# Side-chain chemistry at a nanobody interface with a LigA domain

A site built from helices and short loops asks a binder to cover nonpolar side chains while accommodating nearby charges and exposed backbone groups. Here that problem was posed by an extradiol ring-cleavage dioxygenase LigAB LigA subunit domain-containing protein from Burkholderiales, against which a series of nanobody variants was ranked. All structures and binding outcomes were computed, not measured.

Target sequence: MSKLLDYLNTLDKDAAAREAHAKDPKAAMKKFGLTPEEKAAVMSGDKKKIADLAGVDEAALSSIQVNISSF

Starting nanobody: AVQLQASGGGFVQPGGSLRLSCAASGFEVIFVDMNWFRQAPGKEREFVSEIKAILGRTYYADSVKGRFTISRDNSKNTVYLQMNSLRAEDTATYYCAKVVPDPDGDGSTTYWGQGTQVTVSS

Modelled complex:
């Protein structure tokens, strides 16, 4: 399982992680251990790049996105 | 390909309401800061409203505070601007924008959509 997918799932389930990302996304992603490419993809919101780097299809990414917004 | 499609503009009387939509493709709106800007003829483009990534905190220009509401529907990948109590001075082309912090610096890059015209006239 990719580190990017782990990070997205952490944002989905952990309110403290969402707050940390909102405050300083570059620092939060660096501390979690994401690569520069993964950080750039998340910061741009590039759906295809995020899905490719996380090792999921775009439909699975949309499901994670919906769960995050439910909080 | 990043696309931002703004729509919902039109003609309205003072005191009226309009709802603008910004349908996004190629990126996920929840991960980025989304903005509305407007530009009246002969004036510079000015900030109207912002909804921040993830938590969705909202910010407004003083001139629209209390009258306009920015929101987003992540399942439709769409941002909205509800405009109430419209005035003649709100007449402008309204632009949806995606704002991305530069990964290596303190700056940011703004990606603009096509504008939609709002005209408030009696």
């Amino acid at each position: 399982m990719s580190k990017l997918l782990d990070y997205l799932n952490t944002l989905d389930k952990d309110a403290a992680a969402r707050e940390a990302h909102a405050k300083d996304p570059k620092a939060a992603m660096k501390k979690f251990g994401l690569t520069p490419e993964e950080k750039a993809a998340v910061m741009s919101g590039d759906k295809k790049k995020i899905a490719d780097l996380a090792g999921v299809d775009e439909a699975a990414l949309s499901s994670i996105q919906v769960n995050i917004s439910s909080f | 390909a990043v696309q931002l499609q703004a729509s919902g503009g039109g003609f309205v009387q003072p005191g009226g309401s309009l709802r603008l939509s910004c349908a996004a493709s190629g990126f996920e709106v929840i991960f980025v800061d989304m903005n509305w800007f407007r530009q009246a003829p002969g004036k510079e483009r000015e900030f109207v409203s912002e909804i921040k990534a993830i938590l969705g905190r909202t910010y407004y220009a003083d001139s629209v505070k209390g009258r306009f509401t920015i929101s987003r529907d992540n399942s439709k990948n769409t941002v909205y601007l509800q405009m109430n109590s419209l005035r003649a001075e709100d007449t402008a082309t309204y632009y949806c924008a995606k704002v991305v912090p530069d990964p290596d610096g303190d700056g940011s890059t703004t990606y603009w959509g096509q504008g939609t015209q709002v005209t408030v006239s009696s």

Residues were numbered sequentially along each chain, not by an antibody scheme. Each step was built on and compared with the reference, the best design up to that point.

## Step 1

The first variant carried p.Phe27Ser + p.Val32Ser + p.Ile54Lys + p.Val100Phe. Phe27 in CDR1 had rested on target Gly45, Val32 (CDR1) and Val100 (CDR3) on target Ser44, and Ile54 (CDR2) on target Arg18 and His21. Adding these mutations was predicted to make binding much weaker. No reliable pose emerged, although lysine near the target's arginine may have been repulsive.

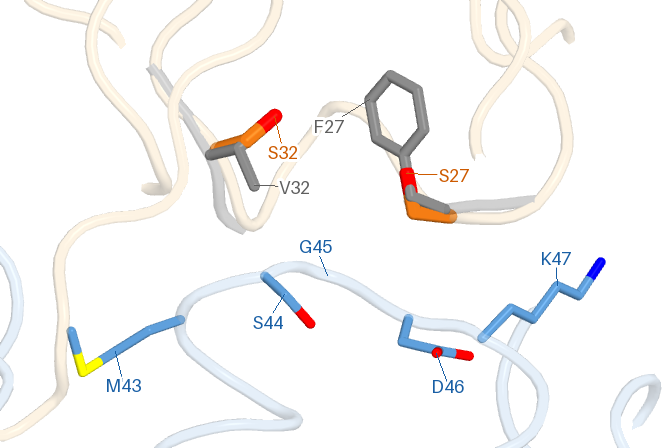
Mutations p.Phe27Ser + p.Val32Ser, overlaid on the reference pose near target Ser44 and Gly45, with old side chains gray, new ones orange and target residues blue. Here and below, any dashes link polar atoms that lie close in one sampled model; the text goes by what most predictions agree on, which may be fewer bonds.

## Step 2

Next came p.Phe27Met + p.Glu28Ala + p.Val32Tyr + p.Asp102Ile. Phe27 and Val32 had covered target Gly45 and Ser44. Glu28 had formed a salt bridge with target Lys47, touched Gln65 and shared a backbone hydrogen bond with Gly45, while the Asp102 backbone had bonded to target Lys26. The variant lost much of its predicted affinity. Its placement was uncertain, leaving the removed salt bridge as only one possible cause.

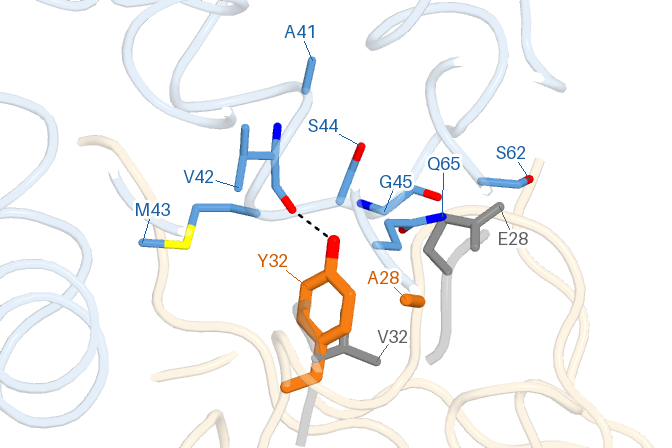
Mutations p.Val32Tyr + p.Glu28Ala beside target Ser44, Gly45 and Gln65.

## Step 3

In p.Gly26Glu + p.Ile30Leu + p.Asp102Gly + p.Gly105Tyr, CDR1 and CDR3 changed together. Gly26 had grazed target residues 45–47, Ile30 had lain against target Gln65, Ile68 and Ser69, and both CDR3 residues had hydrogen-bonded through their backbones to target Lys26. The computed consequence for complex formation was a loss. Exchanging glycines may have altered loop shape, but no dependable pose showed this.

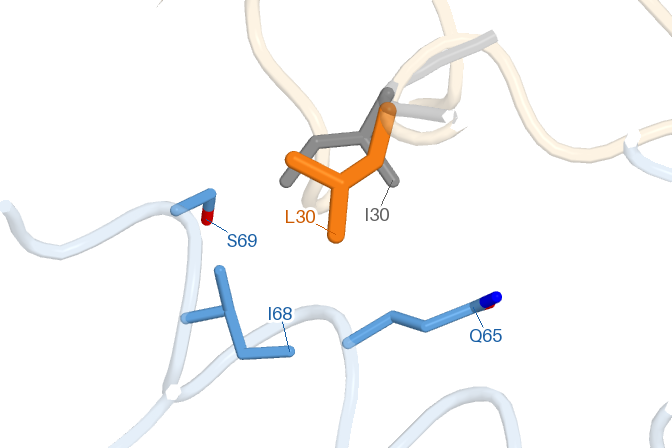
Mutation p.Ile30Leu with target Gln65, Ile68 and Ser69.

## Step 4

This step combined p.Ile30Val + p.Phe31Leu + p.Pro101Tyr + p.Pro103Asp. Beside Ile30 on the target's Gln65 helix, Phe31 had reached target Leu8, Val42 and Ile50. Pro101 had met target Met43, which Pro103 only brushed. The change decreased modelled affinity and left the binding geometry unresolved. Removing the prolines possibly loosened CDR3.

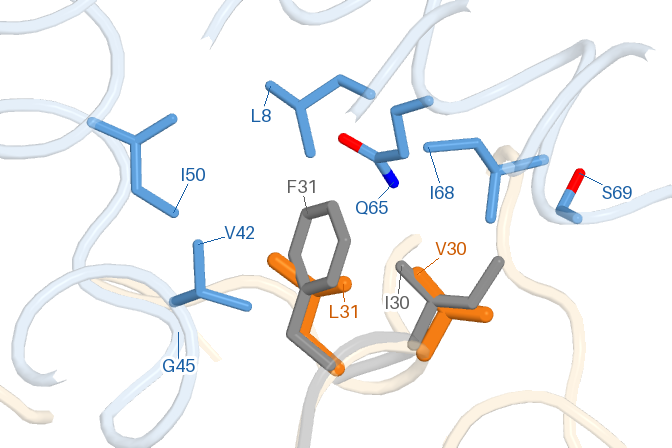
Mutations p.Phe31Leu + p.Ile30Val among target Leu8, Val42, Ile50 and Ile68.

## Step 5

The set p.Leu55Glu + p.Val100Pro + p.Pro101Trp + p.Gly105Glu replaced a CDR2 leucine lying on target Glu19 and Ala22, and CDR3 residues contacting target Ser44, Met43 and Lys26. It was predicted to be strongly detrimental to binding. No trustworthy contacts were obtained, though a glutamate facing target Glu19 would plausibly be repelled.

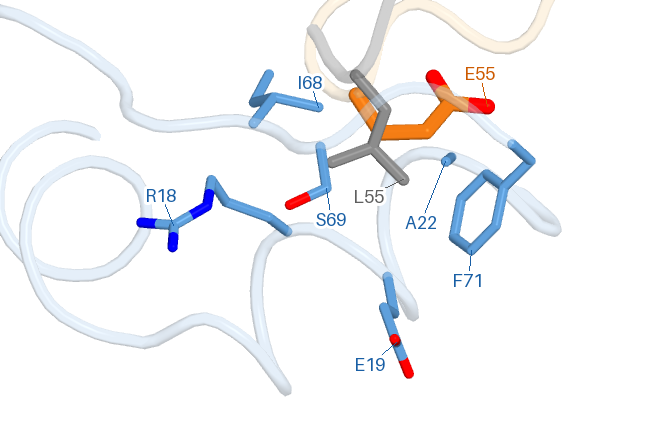
Mutation p.Leu55Glu near target Arg18, Glu19 and Ala22.

## Step 6

Before p.Gly26Ile + p.Ile30Pro + p.Val100Thr + p.Pro101Asp, these positions had respectively bordered the target's Gly45 loop, Gln65 helix, Ser44 and Met43. Adding the mutations was expected to weaken binding greatly. The complex could not be placed with confidence. Proline might have distorted CDR1, and aspartate seemed a poor partner for methionine.

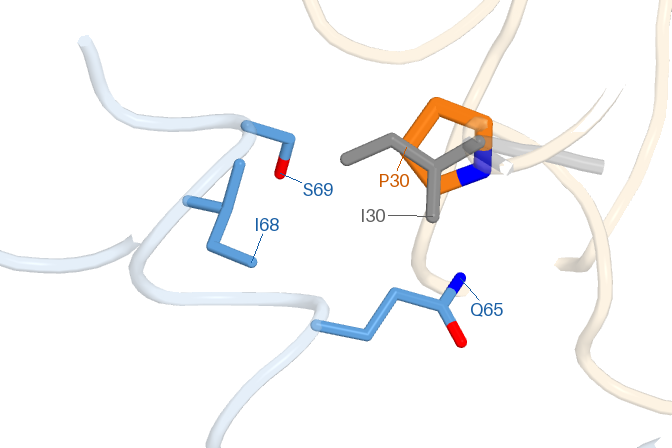
Mutation p.Ile30Pro, overlaid on the reference pose, with target Gln65, Ile68 and Ser69.

## Step 7

The combination p.Gly26Glu + p.Phe27Lys + p.Ile54Gln + p.Gly105Arg altered CDR1 beside target Gly45, CDR2 at target Arg18 and His21, and CDR3 at target Lys26. This variant lost predicted affinity heavily and had no well-defined pose. New positive charges near target Lys47 and Lys26 may have contributed.

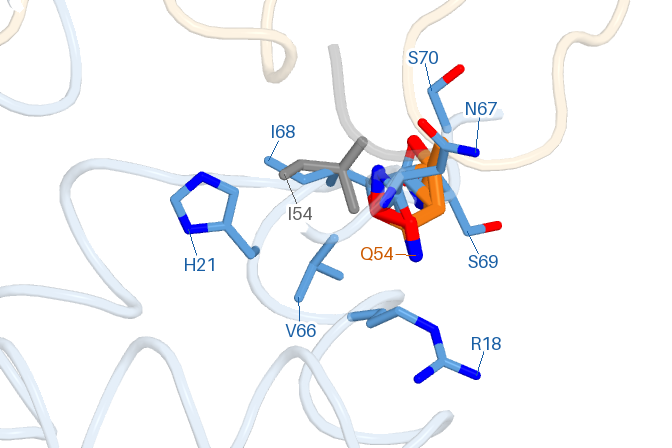
Mutation p.Ile54Gln with target Arg18, His21 and Ile68.

## Step 8

The single mutation p.Val100Met lengthened the CDR3 side chain resting on target Ser44. For complex formation, the modelled result was a loss. Although the new contacts were indeterminate, this suggested that a compact residue suited the position better than a long, flexible one.

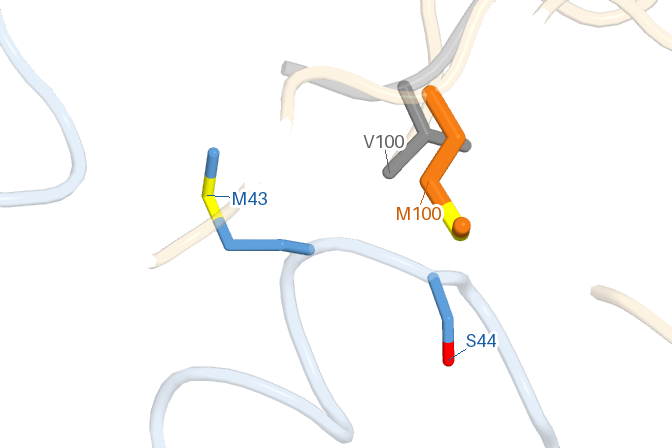
Mutation p.Val100Met beside target Met43 and Ser44.

## Step 9

Alone, p.Phe31Leu removed the CDR1 ring that had contacted target Leu8, Val42 and Ile50. The change did not appreciably alter predicted affinity and was not retained. Leu31 settled against target Gly45, and binder Val100 gained contact with target Met43, perhaps offsetting the lost packing.

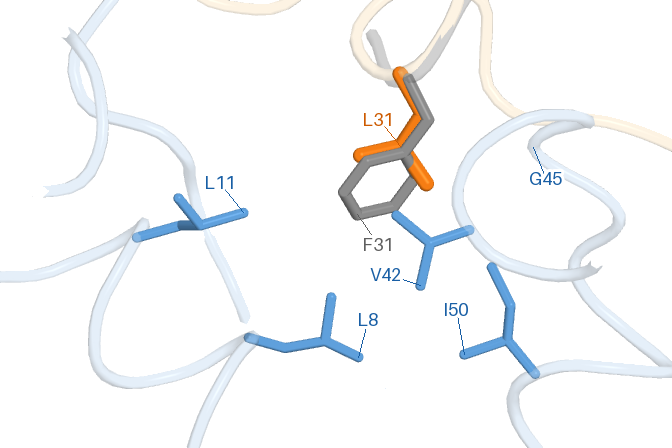
Mutation p.Phe31Leu among target Leu8, Val42, Gly45 and Ile50.

## Step 10

With p.Phe27Val + p.Phe31Trp + p.Ile54Phe + p.Asp102Glu, the affected target contacts were Gly45, the nonpolar patch around Val42, Arg18 with His21, and Lys26. The set was predicted to be roughly neutral, so the starting design remained the reference.

Trp31 spread across target Leu8, Leu11, Val42, Gln65 and Ile68, and Phe54 across target His21, Ala22, Ile68 and Phe71. Val27 and Glu102 preserved the earlier contacts. However, binder Glu28 lost its backbone bond and its contact with target Gln65, and Ile30 left target Ile68. The larger rings apparently traded some interactions for others.

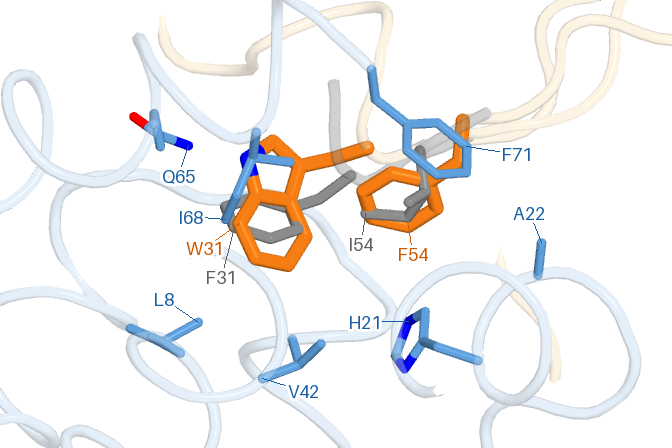
Mutations p.Phe31Trp + p.Ile54Phe with target Leu8, His21, Val42, Ile68 and Phe71.

## Step 11

The next variant carried p.Phe27Thr + p.Glu28Phe + p.Ile30Gln + p.Pro101Met. Glu28 had paired with target Lys47, while the other residues had covered target Gly45, the Gln65 helix and Met43. Adding these mutations was predicted to make binding far tighter, and all were carried into the new reference.

Phe28 kept the backbone bond to target Gly45 and lay against Lys47, Ile50 and Leu61. Thr27 stayed on target Gly45, Gln30 met target Val66, and Met101 touched target Pro25 and Met43. Binder Phe31 exchanged target Ile50 for Val66. Burying nonpolar surface under Phe28 plausibly outweighed the salt bridge, although no mutation was isolated.

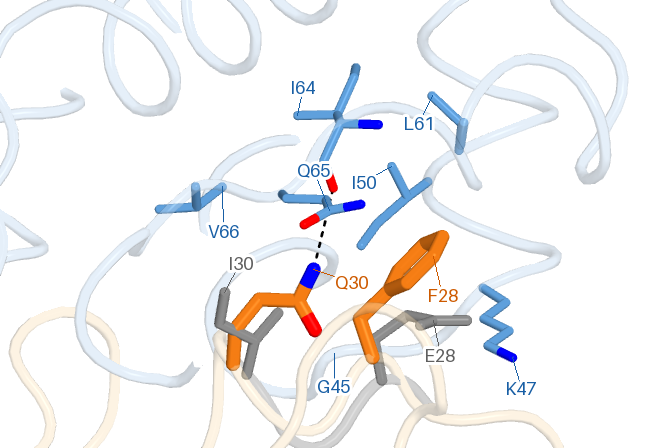
Mutations p.Glu28Phe + p.Ile30Gln with target Lys47, Ile50, Leu61 and Val66.

## Step 12

In p.Phe28Leu + p.Ile54Pro + p.Leu55Asn + p.Gly56Arg, the ring on target Lys47, Ile50 and Leu61 was replaced along with part of CDR2. Ile54 and Leu55 had covered the target helix from Arg18 to Ala22, whereas Gly56 had lacked a consistent partner. The variant lost predicted affinity.

Asn55 hydrogen-bonded to target Glu19, Arg56 bonded to the target's Ser69 backbone, binder Arg57 formed a salt bridge with Glu19, and Pro54 stayed on the helix. Leu28, however, no longer reached target Ile50 or Leu61. The polar gains, which carry a desolvation cost, may not have repaid that loss.

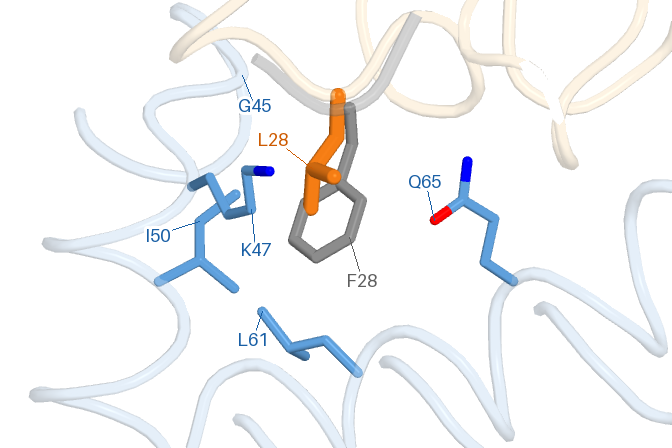
Mutation p.Phe28Leu with target Lys47, Ile50 and Leu61.

## Step 13

This step introduced p.Gln30Ala + p.Ile54Thr + p.Gly56Asn + p.Pro103Trp. Gln30 had touched target Val66, Ile54 target Arg18 and His21, and Pro103 target Ala40 and Lys26, while Gly56 had been unengaged. The computed consequence for binding was a large loss.

Ala30 shifted to target Gln65, Thr54 retained only His21, and Asn56 made marginal contact. Trp103 covered target Pro36, Lys39 and Ala40 but lacked the backbone bond to Lys26. Smaller side chains at 30 and 54 possibly left the helices less well covered.

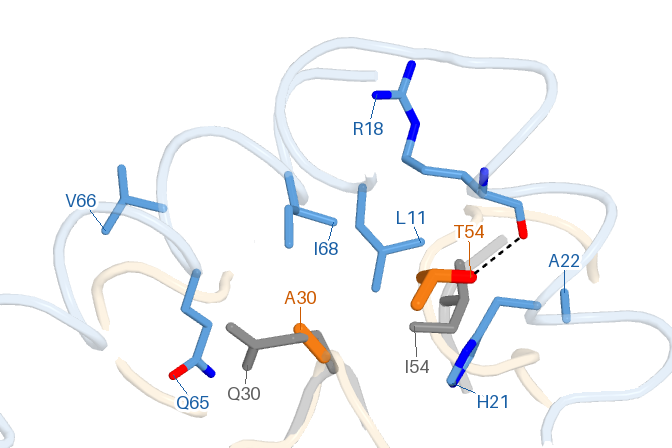
Mutations p.Ile54Thr + p.Gln30Ala with target Arg18, His21, Gln65 and Val66.

## Step 14

Mutation p.Phe31Leu was applied to the current reference, in which Phe31 contacted target Leu8, Val42 and Val66. The change increased predicted affinity, and this variant became the reference. Leu31 again rested on target Gly45, so the contacts alone did not explain the gain. Since the same mutation had been neutral in step 9, its value probably depended on the remodelled neighbours.

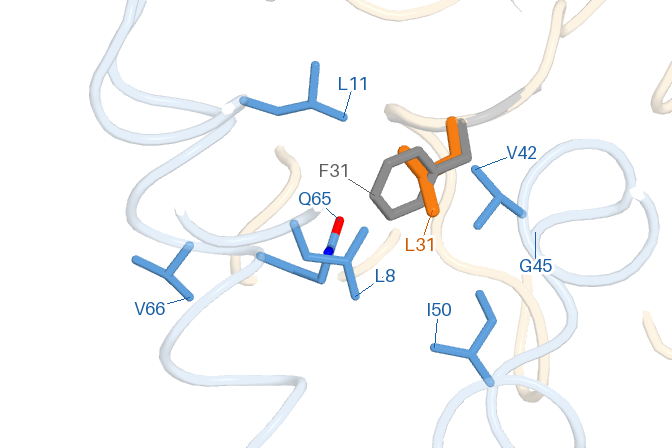
Mutation p.Phe31Leu among target Leu8, Val42, Gly45 and Val66.

## Step 15

The set p.Leu31Phe + p.Val100Ile + p.Pro103Leu + p.Gly105Ile changed residues contacting target Gly45, Ser44, Ala40 and Lys26, respectively. It was predicted to be detrimental to binding.

Phe31 reached target Leu8 and Ile50, and Ile100 remained on target Ser44. Leu103 gained a backbone bond to target Lys26, but binder positions 102 and 105 lost theirs. Reversing step 14 probably contributed, perhaps together with the CDR3 rearrangement.

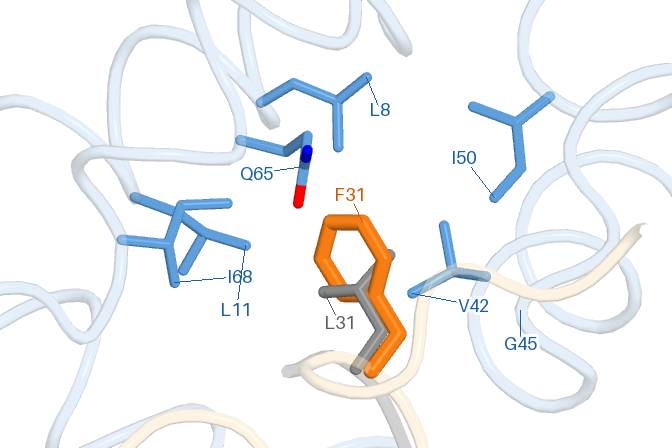
Mutation p.Leu31Phe with target Leu8, Gly45 and Ile50.

## Step 16

Mutation p.Thr27Phe restored the original ring where threonine had lain on target Gly45. Adding it was expected to make binding essentially no different, and Thr27 was kept. Phe27 touched the same glycine, suggesting that extra bulk found little more to cover.

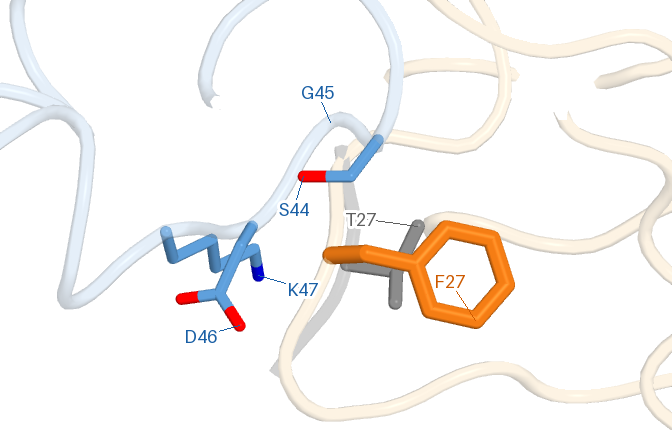
Mutation p.Thr27Phe beside target Gly45, Asp46 and Lys47.

## Step 17

In p.Thr27Phe + p.Gln30Ile + p.Met101Lys + p.Gly105Ser, the same replacement over target Gly45 was joined by others. In the reference, Gln30 hydrogen-bonded to the backbone and side chain of target Gln65, Met101 only skimmed the surface, and Gly105 bonded to target Lys26. The variant approximately kept its predicted affinity and was not adopted.

Phe27 and Ser105 preserved the earlier contacts, and Lys101 remained peripheral. Ile30 covered target Gln65, Ile68 and Ser69, perhaps substituting packing for hydrogen bonding.

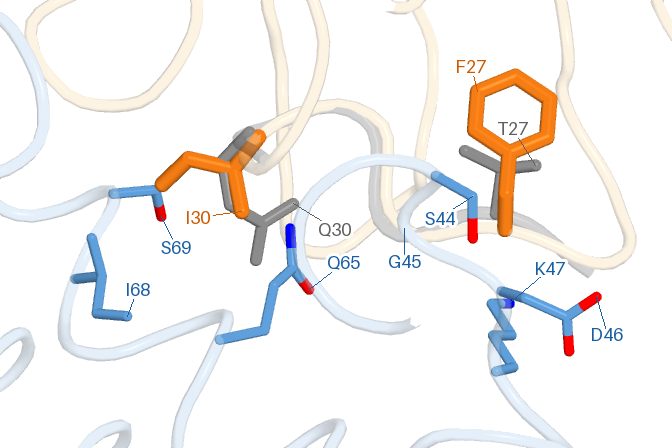
Mutations p.Gln30Ile + p.Thr27Phe with target Gly45, Gln65, Ile68 and Ser69.

## The final design and the preferences of the site

The best design came from step 14 and ranked far above the start in predicted binding. It carried p.Phe27Thr + p.Glu28Phe + p.Ile30Gln + p.Phe31Leu + p.Pro101Met.

Final nanobody: AVQLQASGGGFVQPGGSLRLSCAASGTFVQLVDMNWFRQAPGKEREFVSEIKAILGRTYYADSVKGRFTISRDNSKNTVYLQMNSLRAEDTATYYCAKVVMDPDGDGSTTYWGQGTQVTVSS

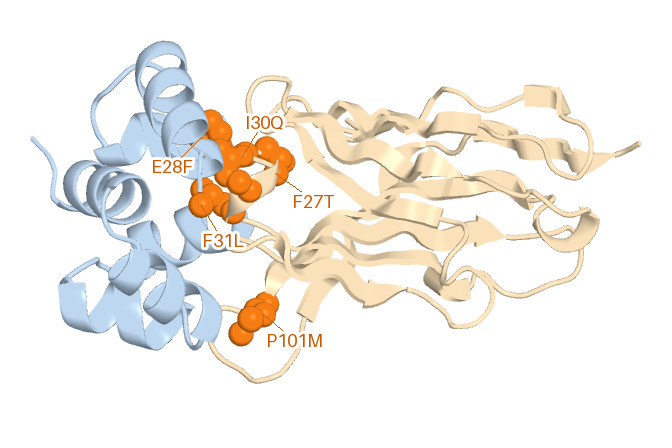
The final complex, with the target pale blue, the binder pale orange and side chains differing from the start as orange spheres.

The predictions favored a CDR1 whose backbone bonded to target Gly45 and Lys47, with an aromatic residue at 28 covering target Ile50 and Leu61. In that setting, leucine was preferred to phenylalanine at 31. Position 30 appeared to accept glutamine or isoleucine against target Gln65, and positions 27 and 101 were fairly permissive. Elsewhere, the favored binder kept aliphatic Ile54 and Leu55 on the target's Arg18–Ala22 helix, compact Val32 and Val100 and hydrogen-bonding Lys98 at target Ser44, and a CDR3 backbone engaging target Lys26.

The predictions disfavored methionine at 100. They also argued against polar replacements at 54 and 55 and against replacing Pro103, though less certainly, because those mutations occurred only in combinations.